# Fitting a helical minibinder to a diguanylate cyclase

A protein surface that mixes oily side chains with exposed backbone poses two chemical problems at once. A binder must cover the nonpolar groups closely enough to displace water, yet avoid burying polar groups without hydrogen-bonding partners. The target here, a diguanylate cyclase from Gammaproteobacteria, offered such a surface across its strands and neighboring helices and loops. All structures and outcomes below came from computational prediction, and real molecules may behave differently.

Target sequence: MLDIDHFKKINDTYGHLEGDRVLKKLGQLLISQSEKTDLVSRFVGEEFLIFRPNTNRDDMLLFCKKLHVLMADIVIGTISLKGSIGVSFFSERMTFDDVFTQADSALYNAKELGRNRTEIYSNN

Starting minibinder: MSREEAIEEATRRLHRLAPFDPFTIQIAAEFVREMDRLPDDADLDELIEEYIRRFKRRMERRRRRRR

Folding the sequences together gives this model.
């Protein structure tokens, strides 16, 4: 789960049309970096949900690191786009709602730890 | 049909039906999990069709609230 850091400030500073352009550019970026097995969706406002069924932990971390680098190439006035990412991995007994809730919790932790970062959900 | 080919076909069809709809991800995740529980000789084409039907039924229920 990915959320744009300080998106309200972007809208307040540059207007809603520029905010919408940023969302469109981010969606295009996410699709361009996706594999054929992946799905990308919008979720509530400036949040995106990414499903990668054909991956592992190390490749997912590399993917997220690459996303942070590529997002910085999206510039709004003088500001490079930044986002926070929360990751959860399916295990045998988890429902979709469980994995979604864990990814949302990891996203919250990414924001609490300073934003512009990826956190993986951990029981510890 | 291989596991990877089945996933590609399912996600391709869901994306075409409802691009960027988060319910596509929910159905795709359920499909992958069920596929991984089935024996190697399971009919993956039929499983794809079943999960596409589930998706279409939910989309139809949402459309019943037309204005």
């Amino acid at each position: 789960m990915l959320d744009i850091d300080h998106f309200k400030k972007i809208n307040d500073t540059y207007g809603h049309l520029e905010g919408d352009r940023v969302l469109k550019k981010l969606g295009q970026l996410l699709i361009s970096q996706s594999e054929k097995t992946d799905l990308v969706s919008r979720f509530v406002g400036e949040e995106f949900l990414i499903f990668r069924p054909n991956t592992n932990r190390d490749d997912m971390l590399l993917f997220c690191k690459k996303l942070h680098v590529l997002m910085a190439d999206i510039v709004i006035g003088t500001i490079s786009l930044k986002g926070s990412i929360g990751v959860s991995f399916f295990s045998e007994r988890m429902t979709f709602d469980d994995v979604f809730t864990q990814a949302d919790s990891a996203l919250y932790n990414a924001k609490e730890l300073g934003r512009n970062r990826t956190e993986i959900y951990s029981n510890n | 049909m291989s596991r990877e080919e089945a996933i590609e076909e399912a996600t391709r069809r869901l994306h075409r039906l409802a691009p960027f709809d988060p319910f596509t991800i929910q159905i795709a995740a359920e499909f992958v999990r069920e596929m991984d529980r089935l024996p190697d000789d399971a009919d993956l084409d039929e499983l794809i069709e079943e999960y596409i039907r589930r998706f279409k039924r939910r989309m139809e229920r949402r459309r019943r609230r037309r204005r």

The 67-residue binder engaged the target through two helices and their connecting loop. Helix 1 lay along target residues Lys36 to Leu39, the loop met the strand from Val40 to Arg42, and helix 2 covered a patch including Phe51, Phe90 and Phe96. Each mutant was made from the working design, the best found up to that point, and compared with it. Substitutions always refer to the binder.

## T11F/A29Y

Binder Thr11, in helix 1, touched target Thr37 and Leu39 and hydrogen-bonded to the backbone of Lys36. Binder Ala29, in helix 2, rested against target Phe51 and Phe90. Exchanging both for aromatic residues was predicted to improve binding, and this mutant became the working design.

Phe11 gave up the hydrogen bond but extended to target Asp38, Phe51 and Pro53. Tyr29 added target Thr95, Phe96 and Val99 and hydrogen-bonded to the backbone of Met94. Both rings probably covered nonpolar surface that the small residues had left open, although their separate contributions were unknown.

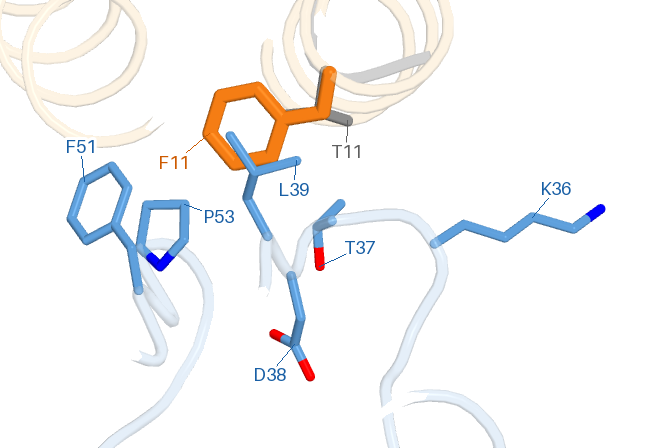
T11F near target Thr37, Leu39, Phe51 and Pro53, with the old side chain gray, the new one orange and target residues blue. Here and below, any dashes link polar atoms that lie close in one sampled model; the text counts only contacts that most of the models share.

## I7L/P22F

Binder Ile7, in helix 1, contacted target Thr37 and Pro53, while Pro22, in helix 2, touched target Phe43. With leucine and phenylalanine in their places, predicted binding was essentially unchanged, and the working design was kept.

Leu7 retained the same partners, and Phe22 additionally reached target Leu49, Phe96 and Phe100. The contacts did not explain why this wider coverage brought no gain.

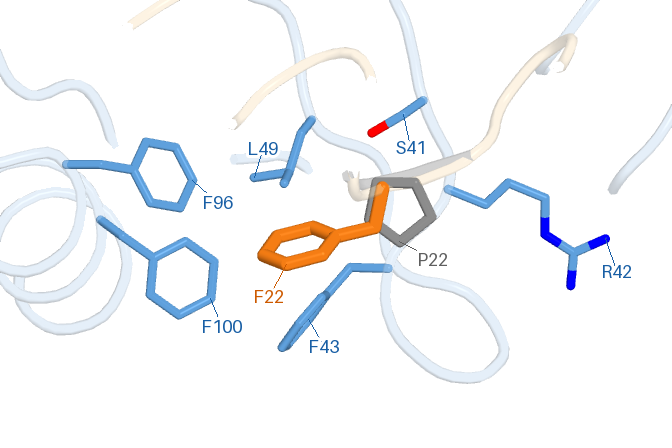
P22F with target Phe43, Leu49, Phe96 and Phe100.

## F20Y/Q26A

In the working design, loop residue Phe20 lay against target Gly27, Ile31, Val40, Ser41 and Arg42, its backbone hydrogen-bonded to that of Arg42. Binder Gln26, in helix 2, touched target Phe96. The mutant ranked worse and was discarded.

Tyr20 kept the backbone bond but lost side-chain contact with target Gly27 and Arg42, and binder Ile25 parted from target Val40. Ala26 still touched Phe96. The added hydroxyl may have shifted the ring, but shortening Gln26 could also have mattered.

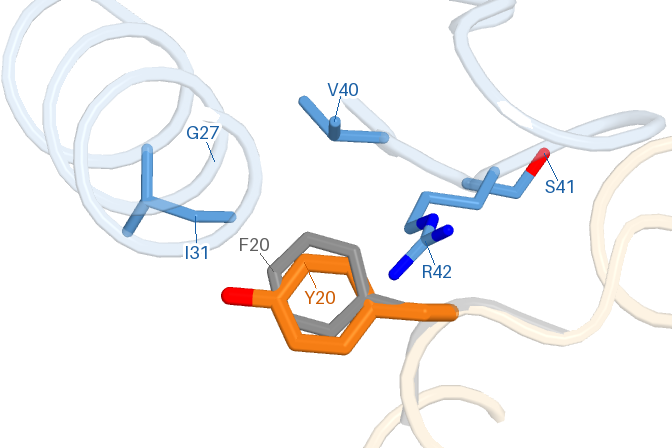
F20Y with target Gly27, Ile31, Val40, Ser41 and Arg42.

## P22F/R33P

Binder Pro22, beside target Phe43, again became phenylalanine. Proline replaced binder Arg33, which touched target Phe90 and hydrogen-bonded to the backbones of Ser91 and Met94. This mutant was far inferior by the score, and the model could not place it reliably on the target.

Since P22F had been tolerated alongside I7L, R33P was the likelier cause. Proline cannot supply arginine's hydrogen bonds, and its lack of a backbone NH tends to disrupt a helix.

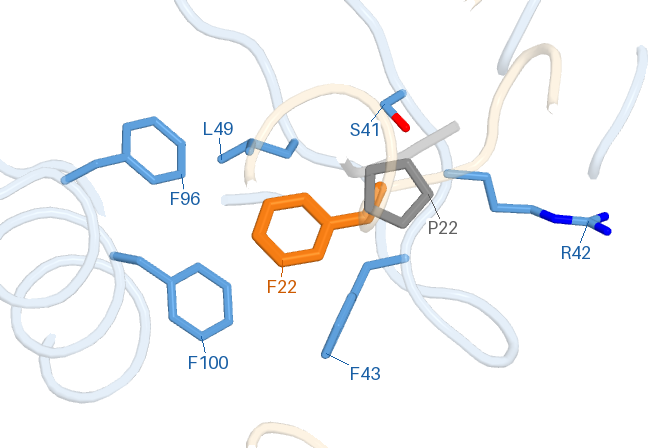
P22F beside target Phe43, Leu49, Phe96 and Phe100.

## F11L/Y29F

Binder Phe11 spanned target Thr37 to Leu39, Phe51 and Pro53, and binder Tyr29 combined contacts around target Phe90 and Phe96 with its bond to Met94. Predicted binding was greatly reduced when they became leucine and phenylalanine.

Leu11 fell short of target Phe51 and Pro53. Phe29 kept the ring contacts but, lacking a hydroxyl, lost the hydrogen bond. Binder His15 gained contact with target Leu39, while Ile7, Phe20 and Ile25 each lost some of their hold. Both the reach of Phe11 and the hydroxyl of Tyr29 may therefore have been valuable.

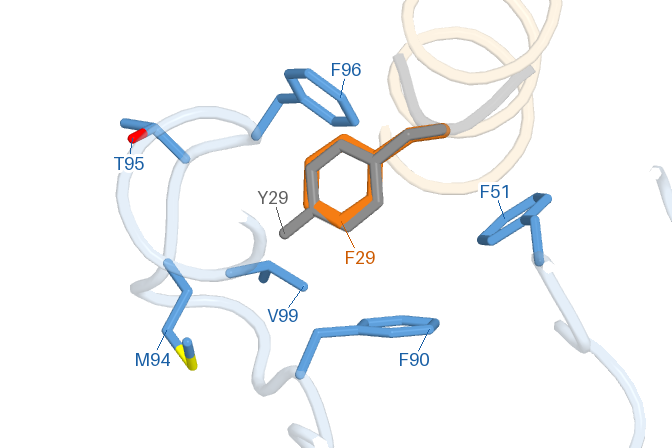
Y29F with target Phe51, Phe90, Met94 and Phe96.

## R3V/E8W

In helix 1, binder Arg3 only grazed target Pro53 and Asn54, whereas Glu8 lay against target Lys36 and Thr37. The mutant was much less likely to bind, by the model, and had no dependable bound structure.

A glutamate near a lysine can offer favorable electrostatics, which tryptophan cannot. Removing two charged, helix-friendly residues might also have unsettled helix 1, but no contacts were available to test either idea.

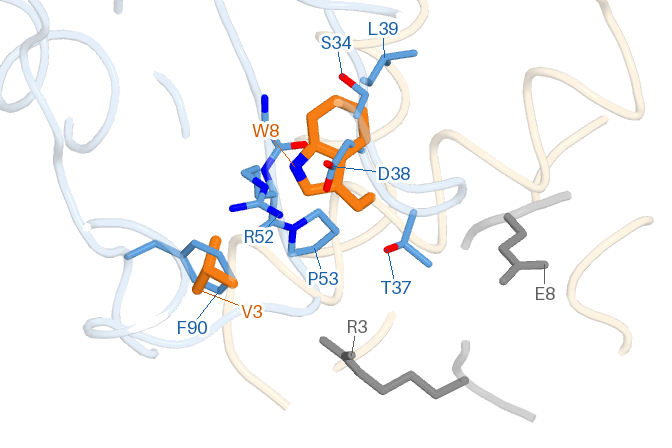
E8W and R3V laid onto the earlier design's pose, with target Thr37, Leu39, Arg52 and Pro53.

## L14F/D21P

Binder Leu14, in helix 1, made only marginal contact with target Leu39, as did loop residue Asp21 with target Ser41. Replacing this pair was predicted to impair binding severely.

Phe14 found no stable partner on the target, and Pro21 remained marginal. However, binder Phe20 lost target Gly27, Ile31 and its backbone bond to Arg42. Proline may have distorted the loop, or the larger ring may have crowded it. Residues that scarcely touched the target evidently could influence those that did.

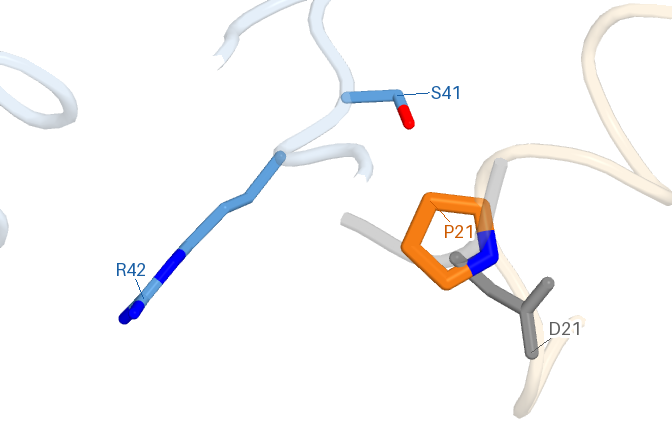
D21P beside target Ser41 and Arg42.

## F11Y/R33Q

This mutant added a hydroxyl to binder Phe11, whose ring met target Leu39, Phe51 and Pro53, and shortened binder Arg33, which bonded to target Ser91 and Met94. It ranked far worse, with its position on the target left uncertain.

The hydroxyl may have been forced into nonpolar surroundings, and glutamine may have been too short to reach the backbone groups that arginine engaged.

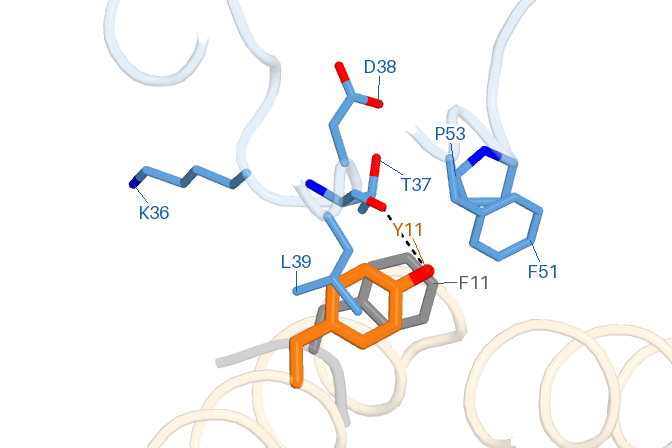
F11Y with target Thr37, Leu39, Phe51 and Pro53.

## E8D/F20L

Binder Glu8, against target Lys36 and Thr37, was shortened to aspartate. Binder Phe20, lying between target Ile31 and the Val40 to Arg42 strand, became leucine. The result was greatly inferior by the score.

Asp8 touched only Lys36. Leu20 preserved the backbone bond but lost side-chain contact with target Gly27, Ile31 and Arg42. A new hydrogen bond from binder Arg3 to target Asn54 did not compensate. Keeping charge and hydrophobicity was apparently insufficient when the side chains lost reach.

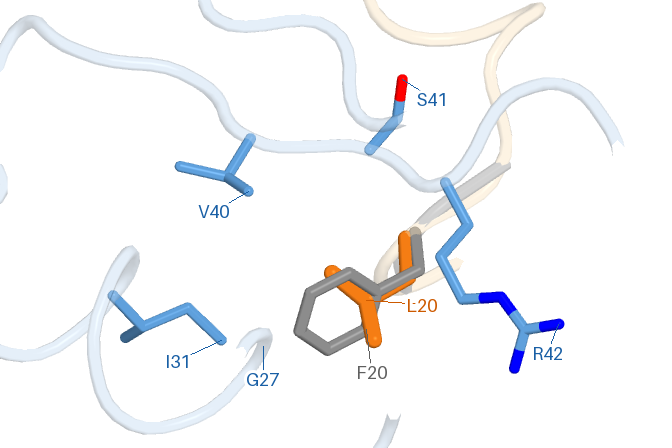
F20L with target Gly27, Ile31, Val40 and Arg42.

## F11Y/I25Y

Binder Ile25, in helix 2, nestled among target Leu39, Val40, Ser41, Leu49, Phe51 and Phe96. Both it and Phe11, which shared Leu39 and Phe51 as partners, became tyrosine. Predicted binding fell sharply, and no trustworthy complex emerged.

The enclosed space around Ile25 probably left little room for a phenol ring. Yet F11Y had already appeared in a poor mutant, so I25Y could not be judged separately.

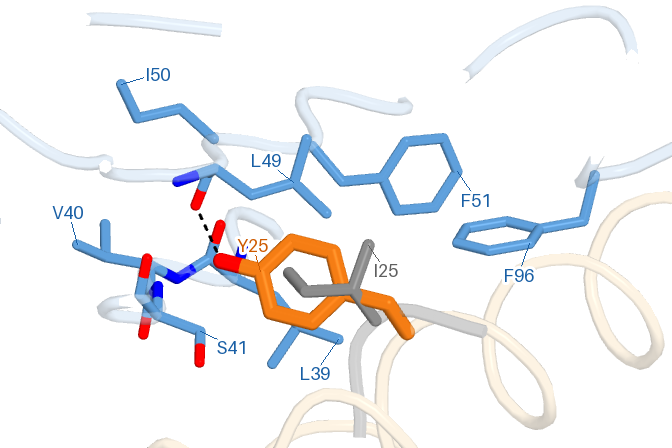
I25Y among target Leu39, Val40, Leu49, Phe51 and Phe96.

## E8Y/L14F

Aromatic residues replaced binder Glu8, next to target Lys36 and Thr37, and binder Leu14, at the fringe of target Leu39. By the model, this mutant was far less likely to bind.

Tyr8 retained only Lys36, and Phe14 again had no consistent target contact. Binder Phe11 lost target Asp38, while Phe20 lost Gly27 and Val40. Both L14F mutants had thus loosened Phe20 from Gly27, suggesting that bulk at position 14 disturbed the loop.

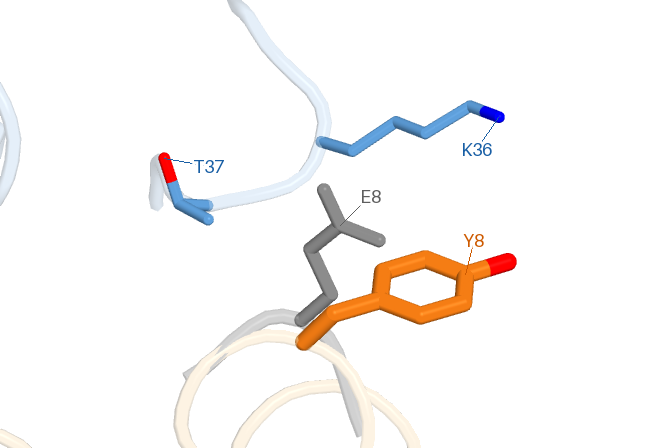
E8Y beside target Lys36 and Thr37.

## F11T/D21S

Binder Phe11, which reached target Phe51 and Pro53, reverted to threonine, and Asp21, just brushing target Ser41, became serine. The mutant ranked much worse, and the model settled on no reliable arrangement.

Threonine presumably surrendered the ring's coverage. However, the starting design had formed an interface with Thr11, so D21S or the combination with Tyr29 may have contributed.

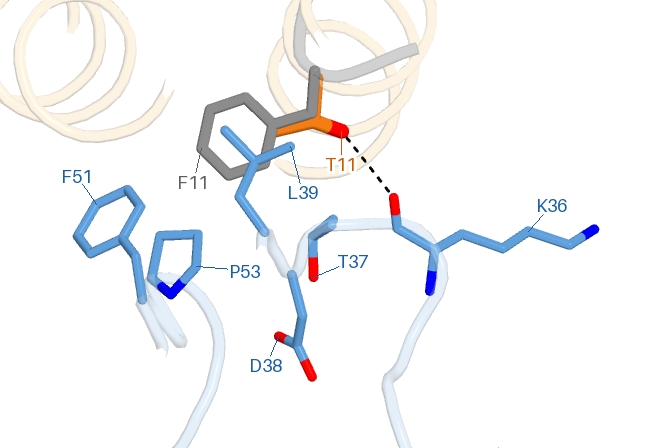
F11T with target Lys36, Thr37, Leu39, Phe51 and Pro53.

## L14P/R33V

Proline replaced binder Leu14, which lightly touched target Leu39, and valine replaced binder Arg33, the partner of target Phe90, Ser91 and Met94. Together they were predicted to impair binding greatly, leaving the binder without a credible placement.

Proline could have broken helix 1, while valine could make none of arginine's side-chain hydrogen bonds. Either might have sufficed.

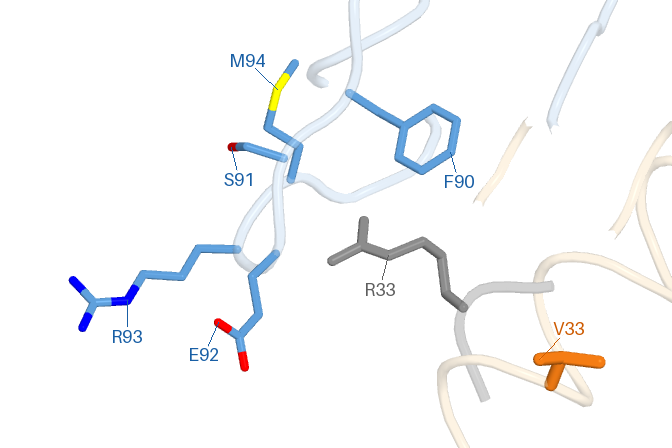
R33V laid onto the earlier design's pose, with target Phe90, Ser91 and Met94.

## H15F/F20W

Binder His15, in helix 1, made only glancing contact with target Ile31 and Leu39. Binder Phe20 also met Ile31, along with Gly27 and the Val40 to Arg42 strand. The mutant was superior by the score and became the working design, carrying Phe11 and Tyr29 forward.

Phe15 settled against Ile31 and Leu39, aliphatic residues that plausibly suited it better than polar histidine. Trp20 preserved the earlier contacts, including the backbone bond, and added target Phe48. The absence of a side chain at target Gly27 may have left room for the indole. Neither substitution was tested alone.

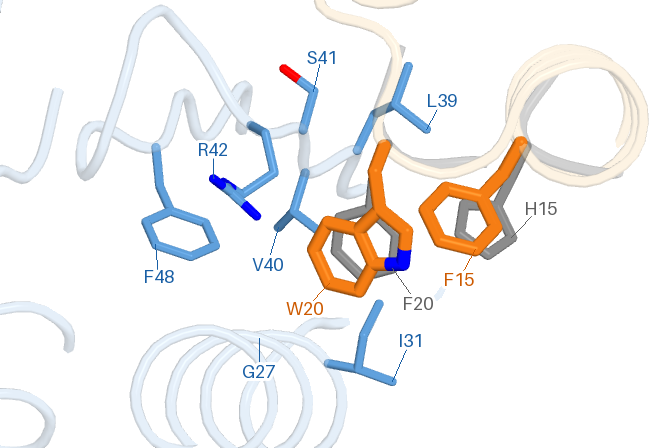
F20W and H15F with target Gly27, Ile31, Leu39, Arg42 and Phe48.

## E8M/F11Y

Methionine replaced binder Glu8, beside target Lys36 and Thr37, and tyrosine replaced binder Phe11, against target Leu39, Phe51 and Pro53. Predicted binding was much reduced, and the docking was too uncertain to interpret.

F11Y had now given this result with three different companions, which implicated its hydroxyl. Still, every change to Glu8 had also accompanied a large decline.

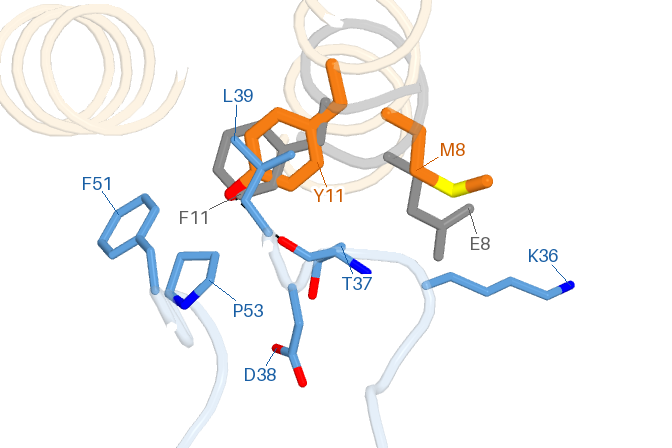
F11Y and E8M with target Lys36, Thr37, Leu39 and Phe51.

## F11I/W20D

Binder Phe11 reached from target Thr37 to Phe51 and Pro53, and Trp20 lay among target Gly27, Ile31, Phe48 and the Val40 to Arg42 strand. With isoleucine and aspartate substituted, the design ranked far worse.

Ile11 kept only Thr37 and Leu39. Asp20 touched only Arg42 and hydrogen-bonded to its backbone. Binder Ile25 also lost target Val40, and Arg33 lost Phe90 and its bond to Ser91. An acid beside the target's arginine apparently could not offset the lost nonpolar coverage.

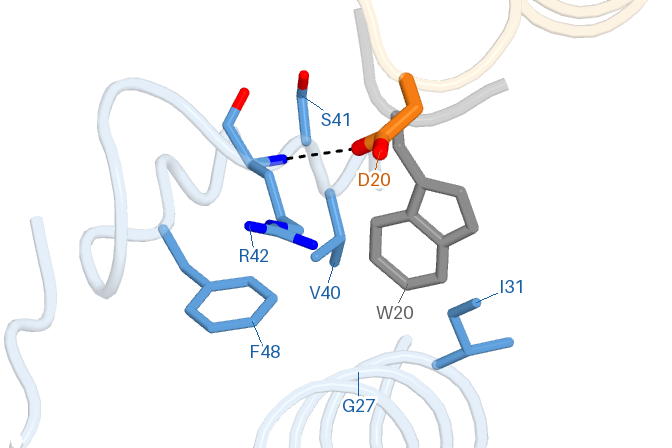
W20D with target Gly27, Ile31, Arg42 and Phe48.

## F11N/D21Y

Binder Phe11, in contact with target Leu39, Phe51 and Pro53, became asparagine, and Asp21, at the edge of target Ser41, became tyrosine. The mutant was far inferior by the score, with no convincing binding mode.

A small amide was probably a poor match for those nonpolar partners. Aspartates often stabilize turns and helix starts, so losing Asp21 may also have hurt.

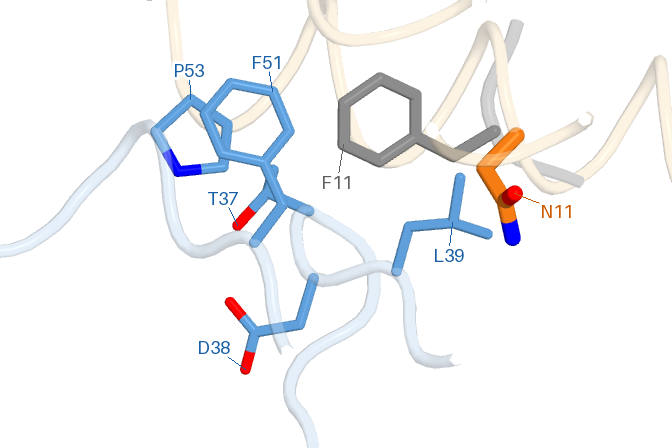
F11N laid onto the earlier design's pose, with target Thr37, Leu39, Phe51 and Pro53.

## The resulting design

The best design overall was T11F/H15F/F20W/A29Y. It ranked far better than the starting binder, and its interface was predicted with confidence.

Final sequence: MSREEAIEEAFRRLFRLAPWDPFTIQIAYEFVREMDRLPDDADLDELIEEYIRRFKRRMERRRRRRR

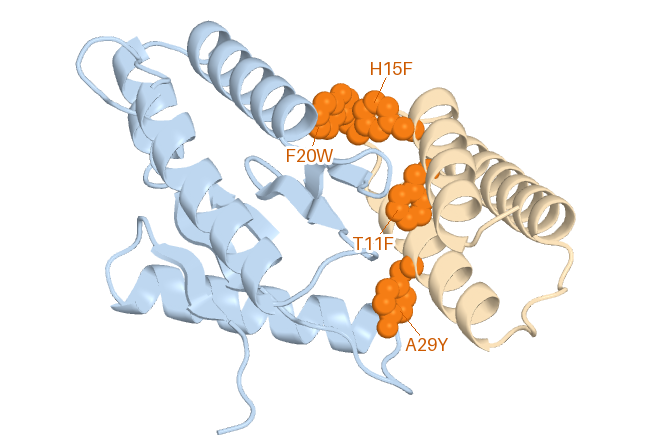
The whole final complex, with the target pale blue, the binder pale orange and the side chains that differ from the start as orange spheres.

## What this target wants from a binder

The predictions favored broad aromatic coverage secured by hydrogen bonds to the target's backbone. In helix 1, they preferred Phe11 across target Leu39, Phe51 and Pro53, and Phe15 against Ile31 and Leu39. In the loop, they preferred Trp20, reaching target Gly27 and Phe48 while pairing its backbone with Arg42. In helix 2, the best design used Ile25 as a compact hydrophobic center, Tyr29 to cover target Phe90 and Phe96 and bond to Met94, and Arg33 to bond to Ser91 and Met94.

The predictions disfavored mutants with smaller or more polar residues at position 11, with tyrosine, leucine or aspartate at 20, with tyrosine at 25 or phenylalanine at 29, or with proline at 14, 21 or 33. They also favored keeping Glu8, Leu14, Asp21 and Arg33, while I7L/P22F made no clear difference. Because all substitutions came in pairs, each single-position preference remained an inference. Overall, added bulk was favored where it met nonpolar target surface and left the existing contacts intact.